User: Two histidines stand close together on a loop of this target, and one of them already touches the binder. The target is a cupin type-2 domain-containing protein from Rhodobacterales, and the binder is an 82-residue minibinder. What does the binder do around those histidines and across the rest of the site?
Target sequence: MILPNESVPAQTGKSSYPDPFNLGEGHFIYRAFGDVGGLTQFGVSLQTLQPGRQSSQMHWHTEEDEFMLMIHGTLTVVENGVETVVGAGDACCWKAGDTTAHTLRNNSDAPATYLVVGTRAADDVCHYPGLDMLATPQGFTHLNGTPYPKKGDDT
Starting binder sequence: MMNPSAKGAFRWLAKQKAPDLTDEEIEEALEEFEEEAEERGLDLEGFDFDLPHQAATYFNFMMDPEEFDEIFEEVLEEARER

A model of the two together, with the target as the first chain:
């Protein structure tokens, strides 16, 4: 299936993390090529991170591989607090079970565009070192397993 | 109206929960789910991409889990009966 560029809408990023970890909205724009194309075994999207913003909390996955390829602009890749500047053509691989926590920061004054690919696994757990949060198949929890309040749970 | 990534999350979760369904049956279930969501006034337009691959986390956090489970199981079962 060929996806014409104009058939994949640009959408505003909106954080799903429970408070106090929520990053708000508009920190990135994404175009979900894989989902529009009906792919299910992995996600693939083209993302544009705004100046001064961060893509996610520092995290790693137990069961999902992640891949990023820089397309345009400059990003700072943060791995366990170590910052590395990357540009067009540079890539990152984070294997499932690798405990290297990572995120992307745009420390420049211009938007940066990159391709993100991630595998999907029913039993994945995402860890956020230093935060009292896990992302599990059951939802977001505290480290002790207690669920965070779900949207609409605050009578 | 569900955004494309909410639809992708649905498809992945449907394949996990009902691996016996064909892709066509999953698309029928998705259409029915979208209609039910619209009728109930559920806001699934703002899909979050902090981590684009956590479909189960999304639905179980962004919706009432009992309401989601009821609609989800119903649309999958209806698709099987076709």
């Amino acid at each position: 299936m060929i996806l014409p560029n104009e058939s994949v809408p640009a959408q505003t990023g909106k954080s799903s993390y429970p408070d106090p970890f929520n990053l708000g909205e508009g920190h990135f724009i994404y175009r979900a090529f894989g989902d529009v194309g009906g792919l299910t075994q992995f996600g693939v999207s083209l993302q544009t991170l705004q100046p001064g913003r961060q893509s996610s909390q520092m995290h790693w996955h137990t069961e999902e591989d992640e891949f990023m390829l820089m397309i345009h602009g400059t990003l700072t890749v943060v791995e366990n607090g170590v910052e590395t500047v990357v540009g067009a053509g540079d890539a990152c691989c984070w294997k499932a079970g690798d405990t290297t926590a990572h995120t992307l920061r745009n420390n420049s004054d211009a938007p940066a565009t990159y391709l993100v690919v991630g595998t999907r696994a029913a039993d994945d757990v995402c860890h956020y070192p230093g935060l009292d949060m896990l992302a599990t198949p059951q939802g977001f929890t505290h480290l002790n397993g207690t669920p965070y309040p779900k949207k609409g749970d605050d009578t | 109206m569900m955004n494309p990534s909410a639809k992708g999350a649905f498809r992945w979760l449907a394949k996990q929960k009902a691996p016996d369904l064909t892709d066509e049956e999953i698309e029928e279930a998705l259409e029915e789910f979208e209609e039910e969501a619209e009728e109930r006034g559920l806001d699934l337009e703002g899909f979050d991409f902090d981590l684009p691959h956590q479909a189960a986390t999304y639905f179980n956090f962004m919706m009432d889990p009992e309401e989601f489970d009821e609609i989800f199981e119903e649309v999958l079962e209806e698709a099987r009966e076709r």

Expert: In the starting model, binder L51 lies against target H61 and C126. Nearby, binder D48 rests on target K14. Binder W12 covers target R120, A121 and A122, while binder T57 and N60 hydrogen-bond to the target backbone at T136 and P137. All of this is computed, the structures and the verdicts on binding alike; no one has measured an affinity.

User: The first candidate carries N3R + P4A. In the parent, N3 packs against target Q11, and P4 against target Q11 and V36. What happens?

Expert: Predicted binding is about the same, so the parent stays. R3 only grazes target Y30 and A4 only grazes target D35. The whole binder shifts a little, and W12 loses target A121. The contacts don't show what offsets these losses.

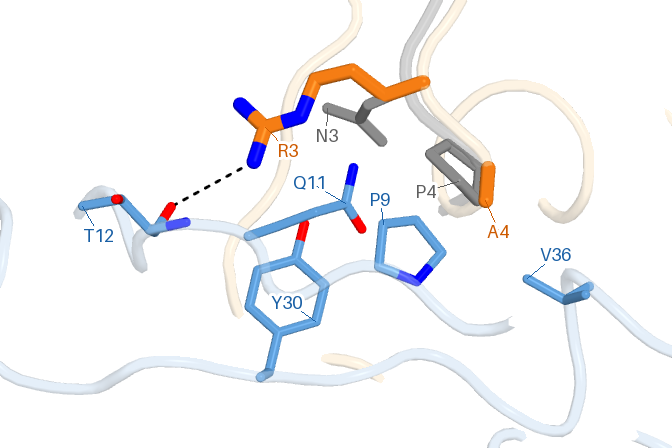
N3R + P4A, with the old side chains in gray, the new ones in orange and target residues, including Q11, Y30 and V36, in blue. These views use one predicted model apiece and draw its polar contacts as dashes; the text goes by what most predictions agree on, which may be fewer bonds.

User: Next is D48V. D48 sits against target K14, so the mutation removes a negative charge beside a positive one. Does that matter?

Expert: The candidate is a better predicted binder and becomes the parent. V48 makes only light contact with target K14, S15 and S16. Elsewhere, F61 gains target S16 while S5 loses its hydrogen bond to target D35. These contacts don't explain the gain, though the charge pairing at 48 is evidently not essential to the prediction.

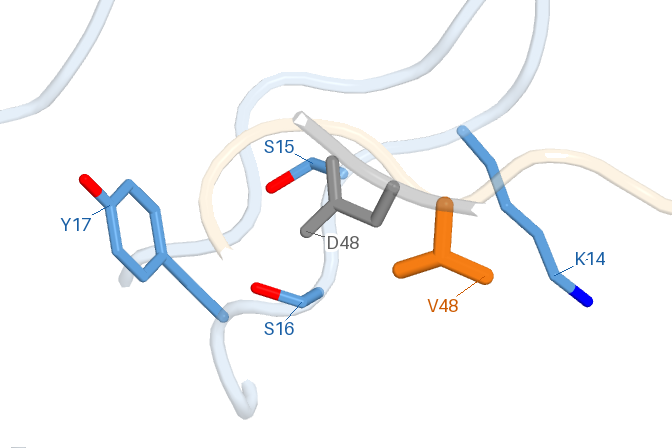
D48V beside target K14, S15, S16 and Y17.

User: Now S5H + G8Y + D64W on that new parent. S5 hydrogen-bonds to target Q11, G8 lies lightly near target D35 and R120, and D64 has no lasting contact. Can the site take three larger side chains?

Expert: This candidate is predicted to weaken binding severely, and the parent is kept. The model of the complex is too uncertain to read new contacts from. Added bulk at G8 may be hard to fit, but the three mutations can't be separated here.

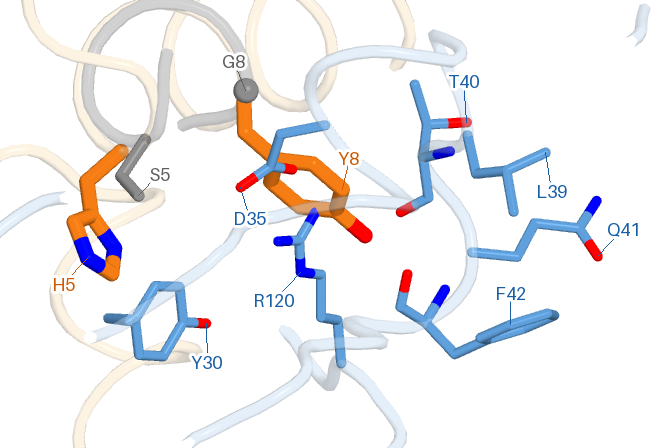
S5H and G8Y laid onto the parent's pose, near target Y30, D35 and R120.

User: What about F49P + L51K? F49 packs on target K14, S15, H27 and F28, whereas L51 no longer holds a steady contact.

Expert: The pair is predicted to strengthen binding, and both mutations carry forward. K51 now packs on target S56 and H59, hydrogen-bonds to H59 and H61, and forms a salt bridge with target E66. P49 touches target K14, S16 and F28 only lightly. V48 gains target Q11 and backbone hydrogen bonds with T12 and K14, while N60 loses its contacts with P137 and Q138. The positive charge facing E66 probably helps, but F49P isn't tested apart from it.

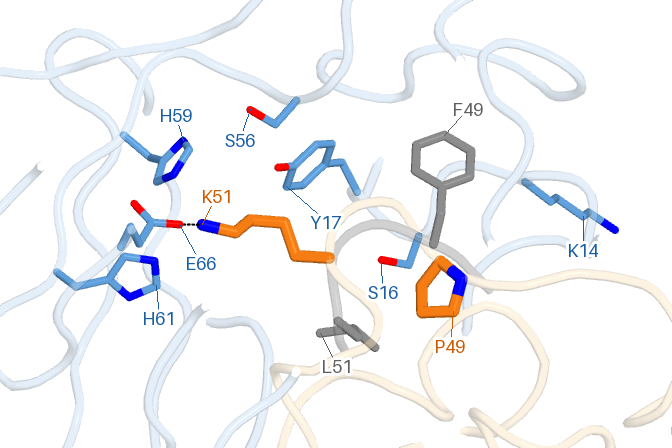
F49P and L51K, with target K14, H59, H61 and E66 among the residues drawn.

User: Then G8L + Q54M. G8 is lightly placed by target D35, and Q54 packs on target H61. Would greasier side chains do well there?

Expert: No, it is a far poorer predicted binder, so neither mutation is kept. No dependable contacts can be read for L8 or M54. G8 again changes to something larger, yet Q54M comes with it, so the cause stays open.

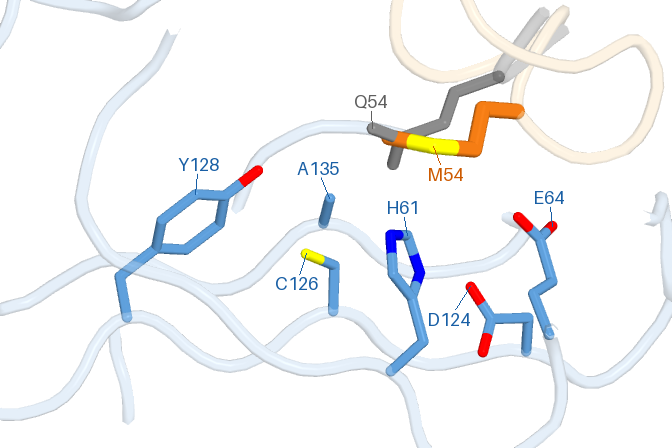
Q54M laid onto the parent's pose, near target H61, E64, D124 and C126.

User: The next candidate has S5A + F47D + T57K. S5 hydrogen-bonds to target Q11, F47 packs on target T12, K14 and E25, and T57 packs on target A135, G139 and F140.

Expert: This one is a better predicted binder, and all three mutations join the parent. K57 forms a salt bridge with target D124 and packs on A135 and T136. D47 packs on target K14 but also sits near the like-charged E25, and A5 has only light contacts. P52 gains target F28, H53 a backbone hydrogen bond to Y30, and A55 packing on R120. The opposite charges of K57 and D124 likely contribute, though the trio isn't pulled apart.

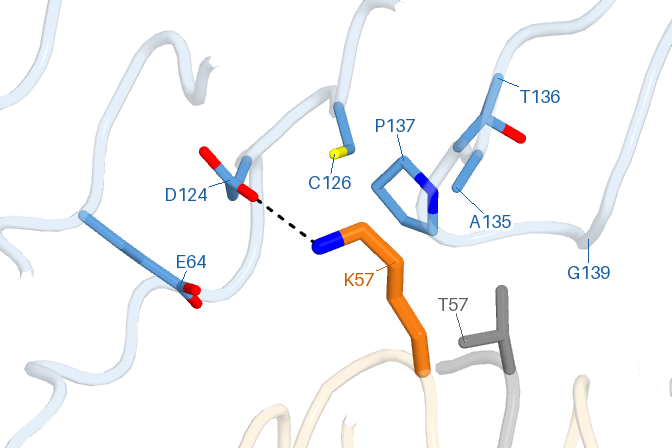
T57K near target D124, A135, T136 and G139.

User: M62Y comes alone. M62 has no steady contact with the target. Does an aromatic ring find one?

Expert: It doesn't, and predicted binding is essentially unchanged, so the parent keeps M62. K51 picks up a hydrogen bond to target H61, while D64 comes near target D153, which has the same charge. With Y62 itself idle, a flat result is unsurprising.

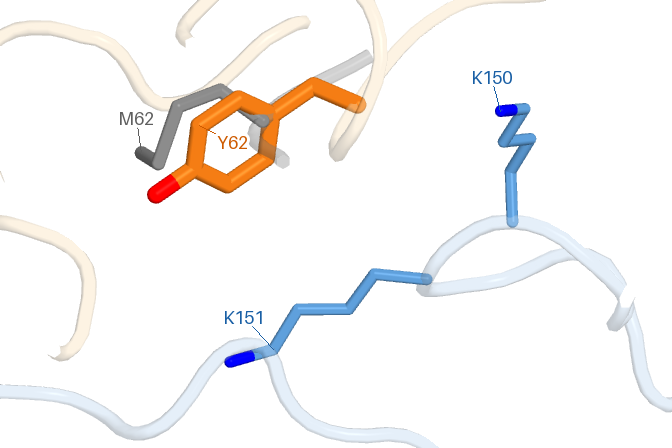
M62Y near target K150 and K151.

User: How about W12Q + D47H + P52Y? W12 covers target R120, A121 and A122; D47 packs on target K14 near E25; P52 packs on target F28 and Y30.

Expert: The candidate is predicted to bind much more weakly, and the parent stands. Its modelled interface can't be trusted in detail. Q12 gives up a broad aromatic surface, which may be costly, but two other contact positions change at once.

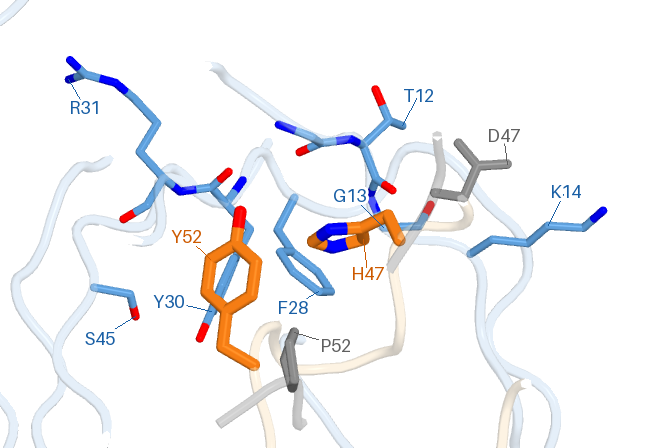
D47H and P52Y laid onto the parent's pose, near target K14, F28, Y30 and S45.

User: Now V48W + A56I + M63Q. V48 packs on target Q11, F28 and Y30 and shares backbone hydrogen bonds with T12 and K14. A56 packs on target A122, and M63 touches nothing steadily.

Expert: Predicted binding drops sharply, and none of the three is adopted. W48 keeps only target Y30, I56 has no steady contact, and Q63 just reaches K151. W12 loses target A121, and D50 loses its hydrogen bond to H27. R11 gains a bond to the D35 backbone, which doesn't make up for this in the prediction. Tryptophan may be too large where valine fits, though A56I could share the blame.

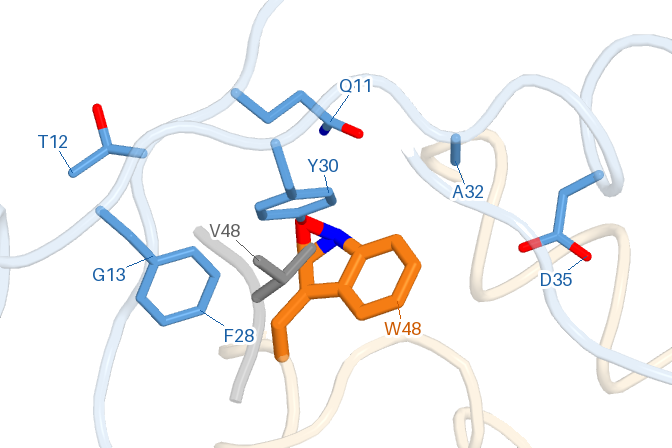
V48W with target Q11, T12, F28 and Y30 among the residues drawn.

User: Consider G8K + W12S + P49D. G8 is lightly near target D35 and R120, W12 packs on R120, A121 and A122, and P49 brushes target K14, S16 and F28.

Expert: It is a much poorer predicted binder, and the parent is unchanged. The new contacts are not defined well enough to describe. Serine is far smaller than tryptophan, so lost coverage at 12 is a plausible factor, but the set doesn't isolate it.

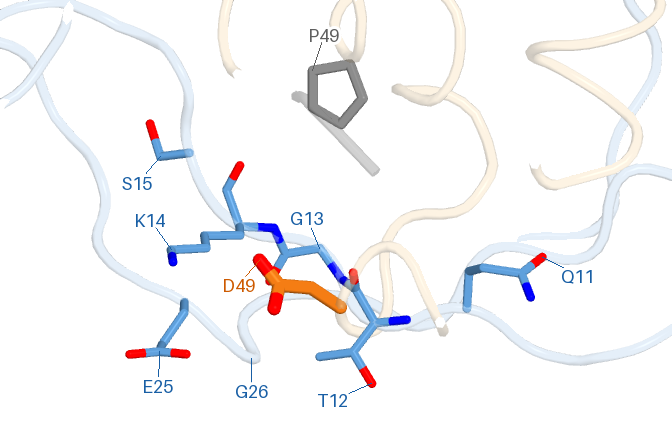
P49D laid onto the parent's pose, near target K14, S15 and E25.

User: And R11E + P49K + D50E? R11 has light contact with target D35 and T40, and P49 with K14, S16 and F28. D50 is busier: it hydrogen-bonds to target S15, S16 and H27 and to the S16 backbone, and packs on S15 and Y17.

Expert: The model predicts a large loss of binding, so D50 and its neighbours stay as they are. No reliable new contacts emerge. D50E keeps the charge but adds length, R11E puts a negative charge near target D35, and P49K puts a positive one near K14. Any of these could hurt.

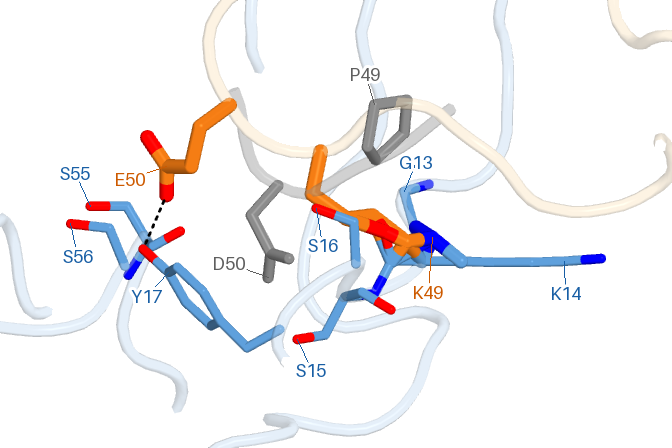
P49K and D50E near target K14, S15, S16 and Y17.

User: Next, A5S + K57N + D64E. A5 lightly touches target Y30, A32 and D35; K57 holds the salt bridge with target D124 and packs on A135 and T136; D64 is lightly near target K150.

Expert: This candidate is a far poorer predicted binder, and the parent keeps K57. N57 hydrogen-bonds to the target G139 backbone and packs on G139. S5 regains its hydrogen bond to target Q11, but E64 nears the like-charged D153. P52 loses target F28, and H53 loses backbone hydrogen bonds to Y30 and R120. Neutral asparagine can't replace the salt bridge, which probably accounts for part of the fall.

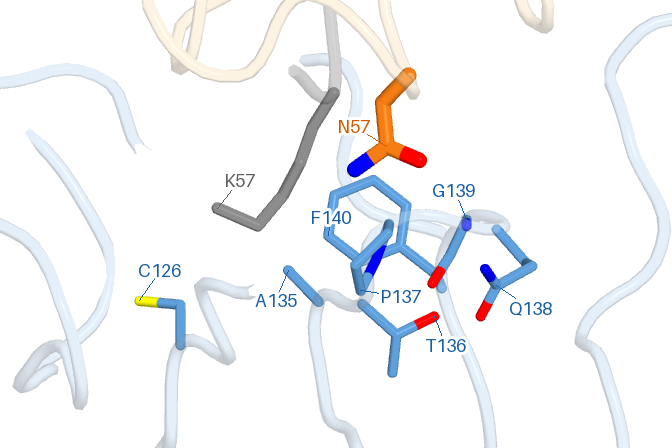
K57N near target A135, T136, P137 and G139.

User: W12Y + N60L keeps an aromatic ring at 12. W12 packs on target R120, A121 and A122, while N60 hydrogen-bonds to the P137 backbone and packs on Q138.

Expert: Even so, predicted binding is much weaker, and both mutations are dropped. The contacts can't be read with confidence. Leucine's side chain can't hydrogen-bond as asparagine's does, and tyrosine is smaller than tryptophan; either change may matter.

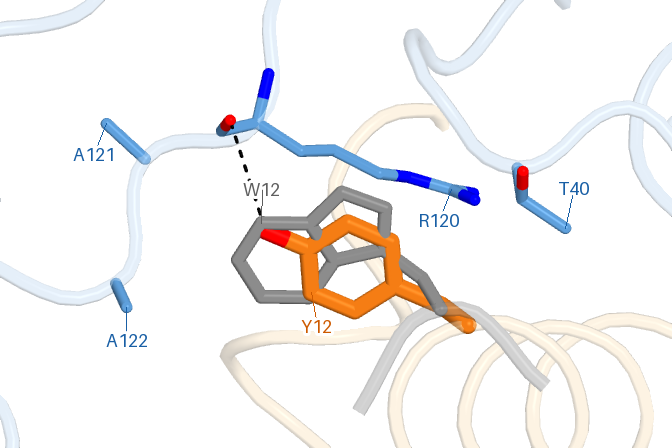
W12Y near target T40, R120, A121 and A122.

User: A55L is a single mutation. A55 packs on target R120. Does a bigger hydrophobic side chain improve the fit?

Expert: It is predicted to weaken binding greatly, and here the effect belongs to one mutation. L55 still packs on target R120, and N3 and R11 gain hydrogen bonds to Q11 and the D35 backbone. But H53 loses its backbone hydrogen bonds to target Y30 and R120, and A56 loses A122. The extra size probably disturbs those neighbours. The parent keeps A55.

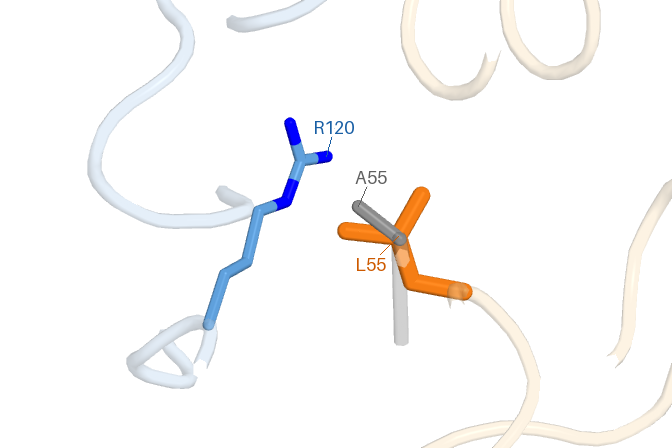
A55L beside target R120.

User: Then D50G + M63E. D50 has its hydrogen bonds to target S15, S16 and H27, and M63 has no steady contact.

Expert: The candidate is a far poorer predicted binder, so the parent holds. G50 has no steady contact, while E63 packs on target K151. The binder shifts: W12 loses target A121, and V48 loses Q11 and its backbone bonds with T12. Glycine has no side chain to replace aspartate's hydrogen bonds, the likeliest reason, though M63E is also present.

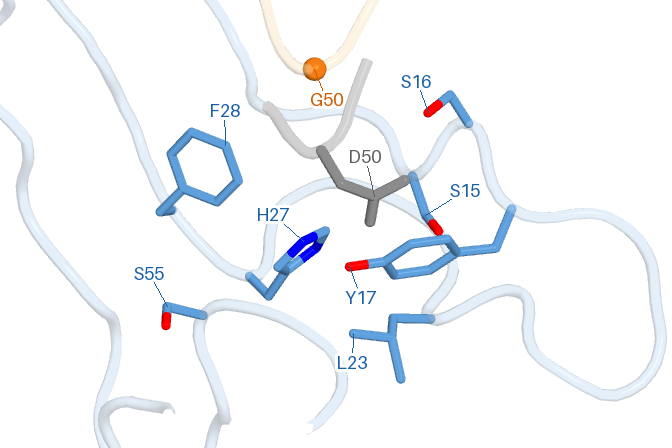
D50G near target S15, S16, Y17 and H27.

User: G46A + N60V returns to N60, which hydrogen-bonds to the target P137 backbone and packs on Q138. G46 only grazes target Q11.

Expert: Predicted binding is again much worse, and the parent remains. V60 still packs on target Q138 but loses the hydrogen bond, as a nonpolar side chain must. A46 lightly touches K14, and V48 loses target Q11 and its backbone bonds with T12. The lost bond may matter, but G46A could contribute.

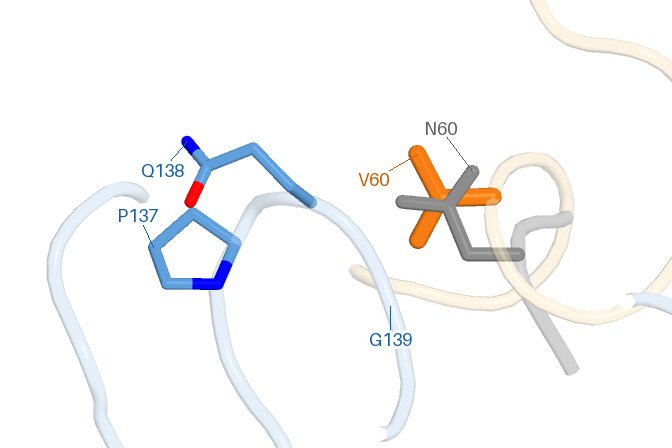
N60V near target P137, Q138 and G139.

User: What about E45L + M62Y? E45 barely reaches target Q11, and M62 has no steady contact.

Expert: The pair is a better predicted binder, and both mutations enter the parent. L45 has no steady contact, and Y62 lightly meets target S16 and K150. K51 gains target S56 and a hydrogen bond to H61, and P65 gains Q138, while H53 loses its backbone bond to Y30. M62Y alone changes little on the same parent, so the gain needs E45L, by itself or in combination. The contacts don't show why.

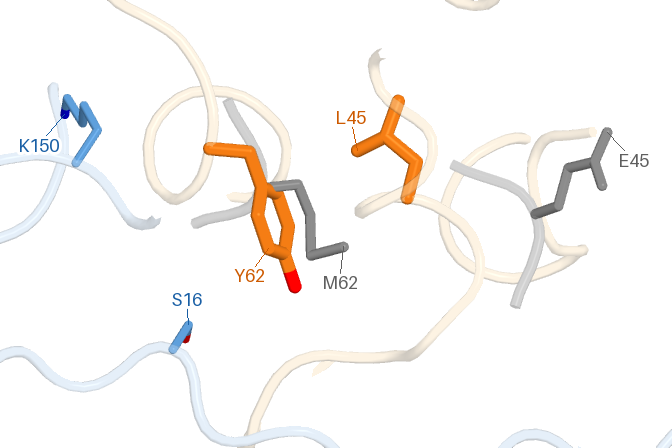
E45L and M62Y, with target S16 and K150 drawn.

User: Which design is best overall, and what does it carry?

Expert: The best is this latest parent, with S5A + E45L + F47D + D48V + F49P + L51K + T57K + M62Y. It is predicted to bind far better than the starting design.
Final binder sequence: MMNPAAKGAFRWLAKQKAPDLTDEEIEEALEEFEEEAEERGLDLLGDVPDKPHQAAKYFNFYMDPEEFDEIFEEVLEEARER

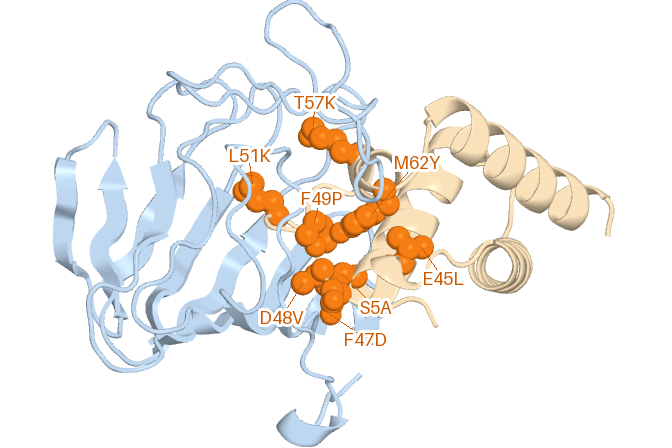
The whole final complex, with the target in pale blue, the binder in pale orange and the changed side chains as orange spheres.

User: So what does this target want from a binder?

Expert: The predictions favor positive charge at two places: K51, facing target E66 beside H59 and H61, and K57, facing target D124. They favor aspartate at D50, which hydrogen-bonds around target S15, S16 and H27, and asparagine at N60, which bonds to the P137 backbone. Both replacements at each of these two positions come with large predicted losses, always alongside other mutations.

Hydrophobic contact matters too. W12 covers target R120, A121 and A122, and glutamine, serine and tyrosine all appear there in much poorer candidates, though never alone. V48 suits target Q11, F28 and Y30, while the larger tryptophan appears in a poor set. H53 touches many target residues, including Y30 and V116, but is never mutated, so its importance is only inferred.

The clearest thing to avoid is bulk at A55, because A55L fails in the predictions by itself. Larger residues at G8 are also best avoided, with less certainty, since all three come in mixed sets. Finally, a new contact isn't enough: several much poorer candidates gain some while losing others.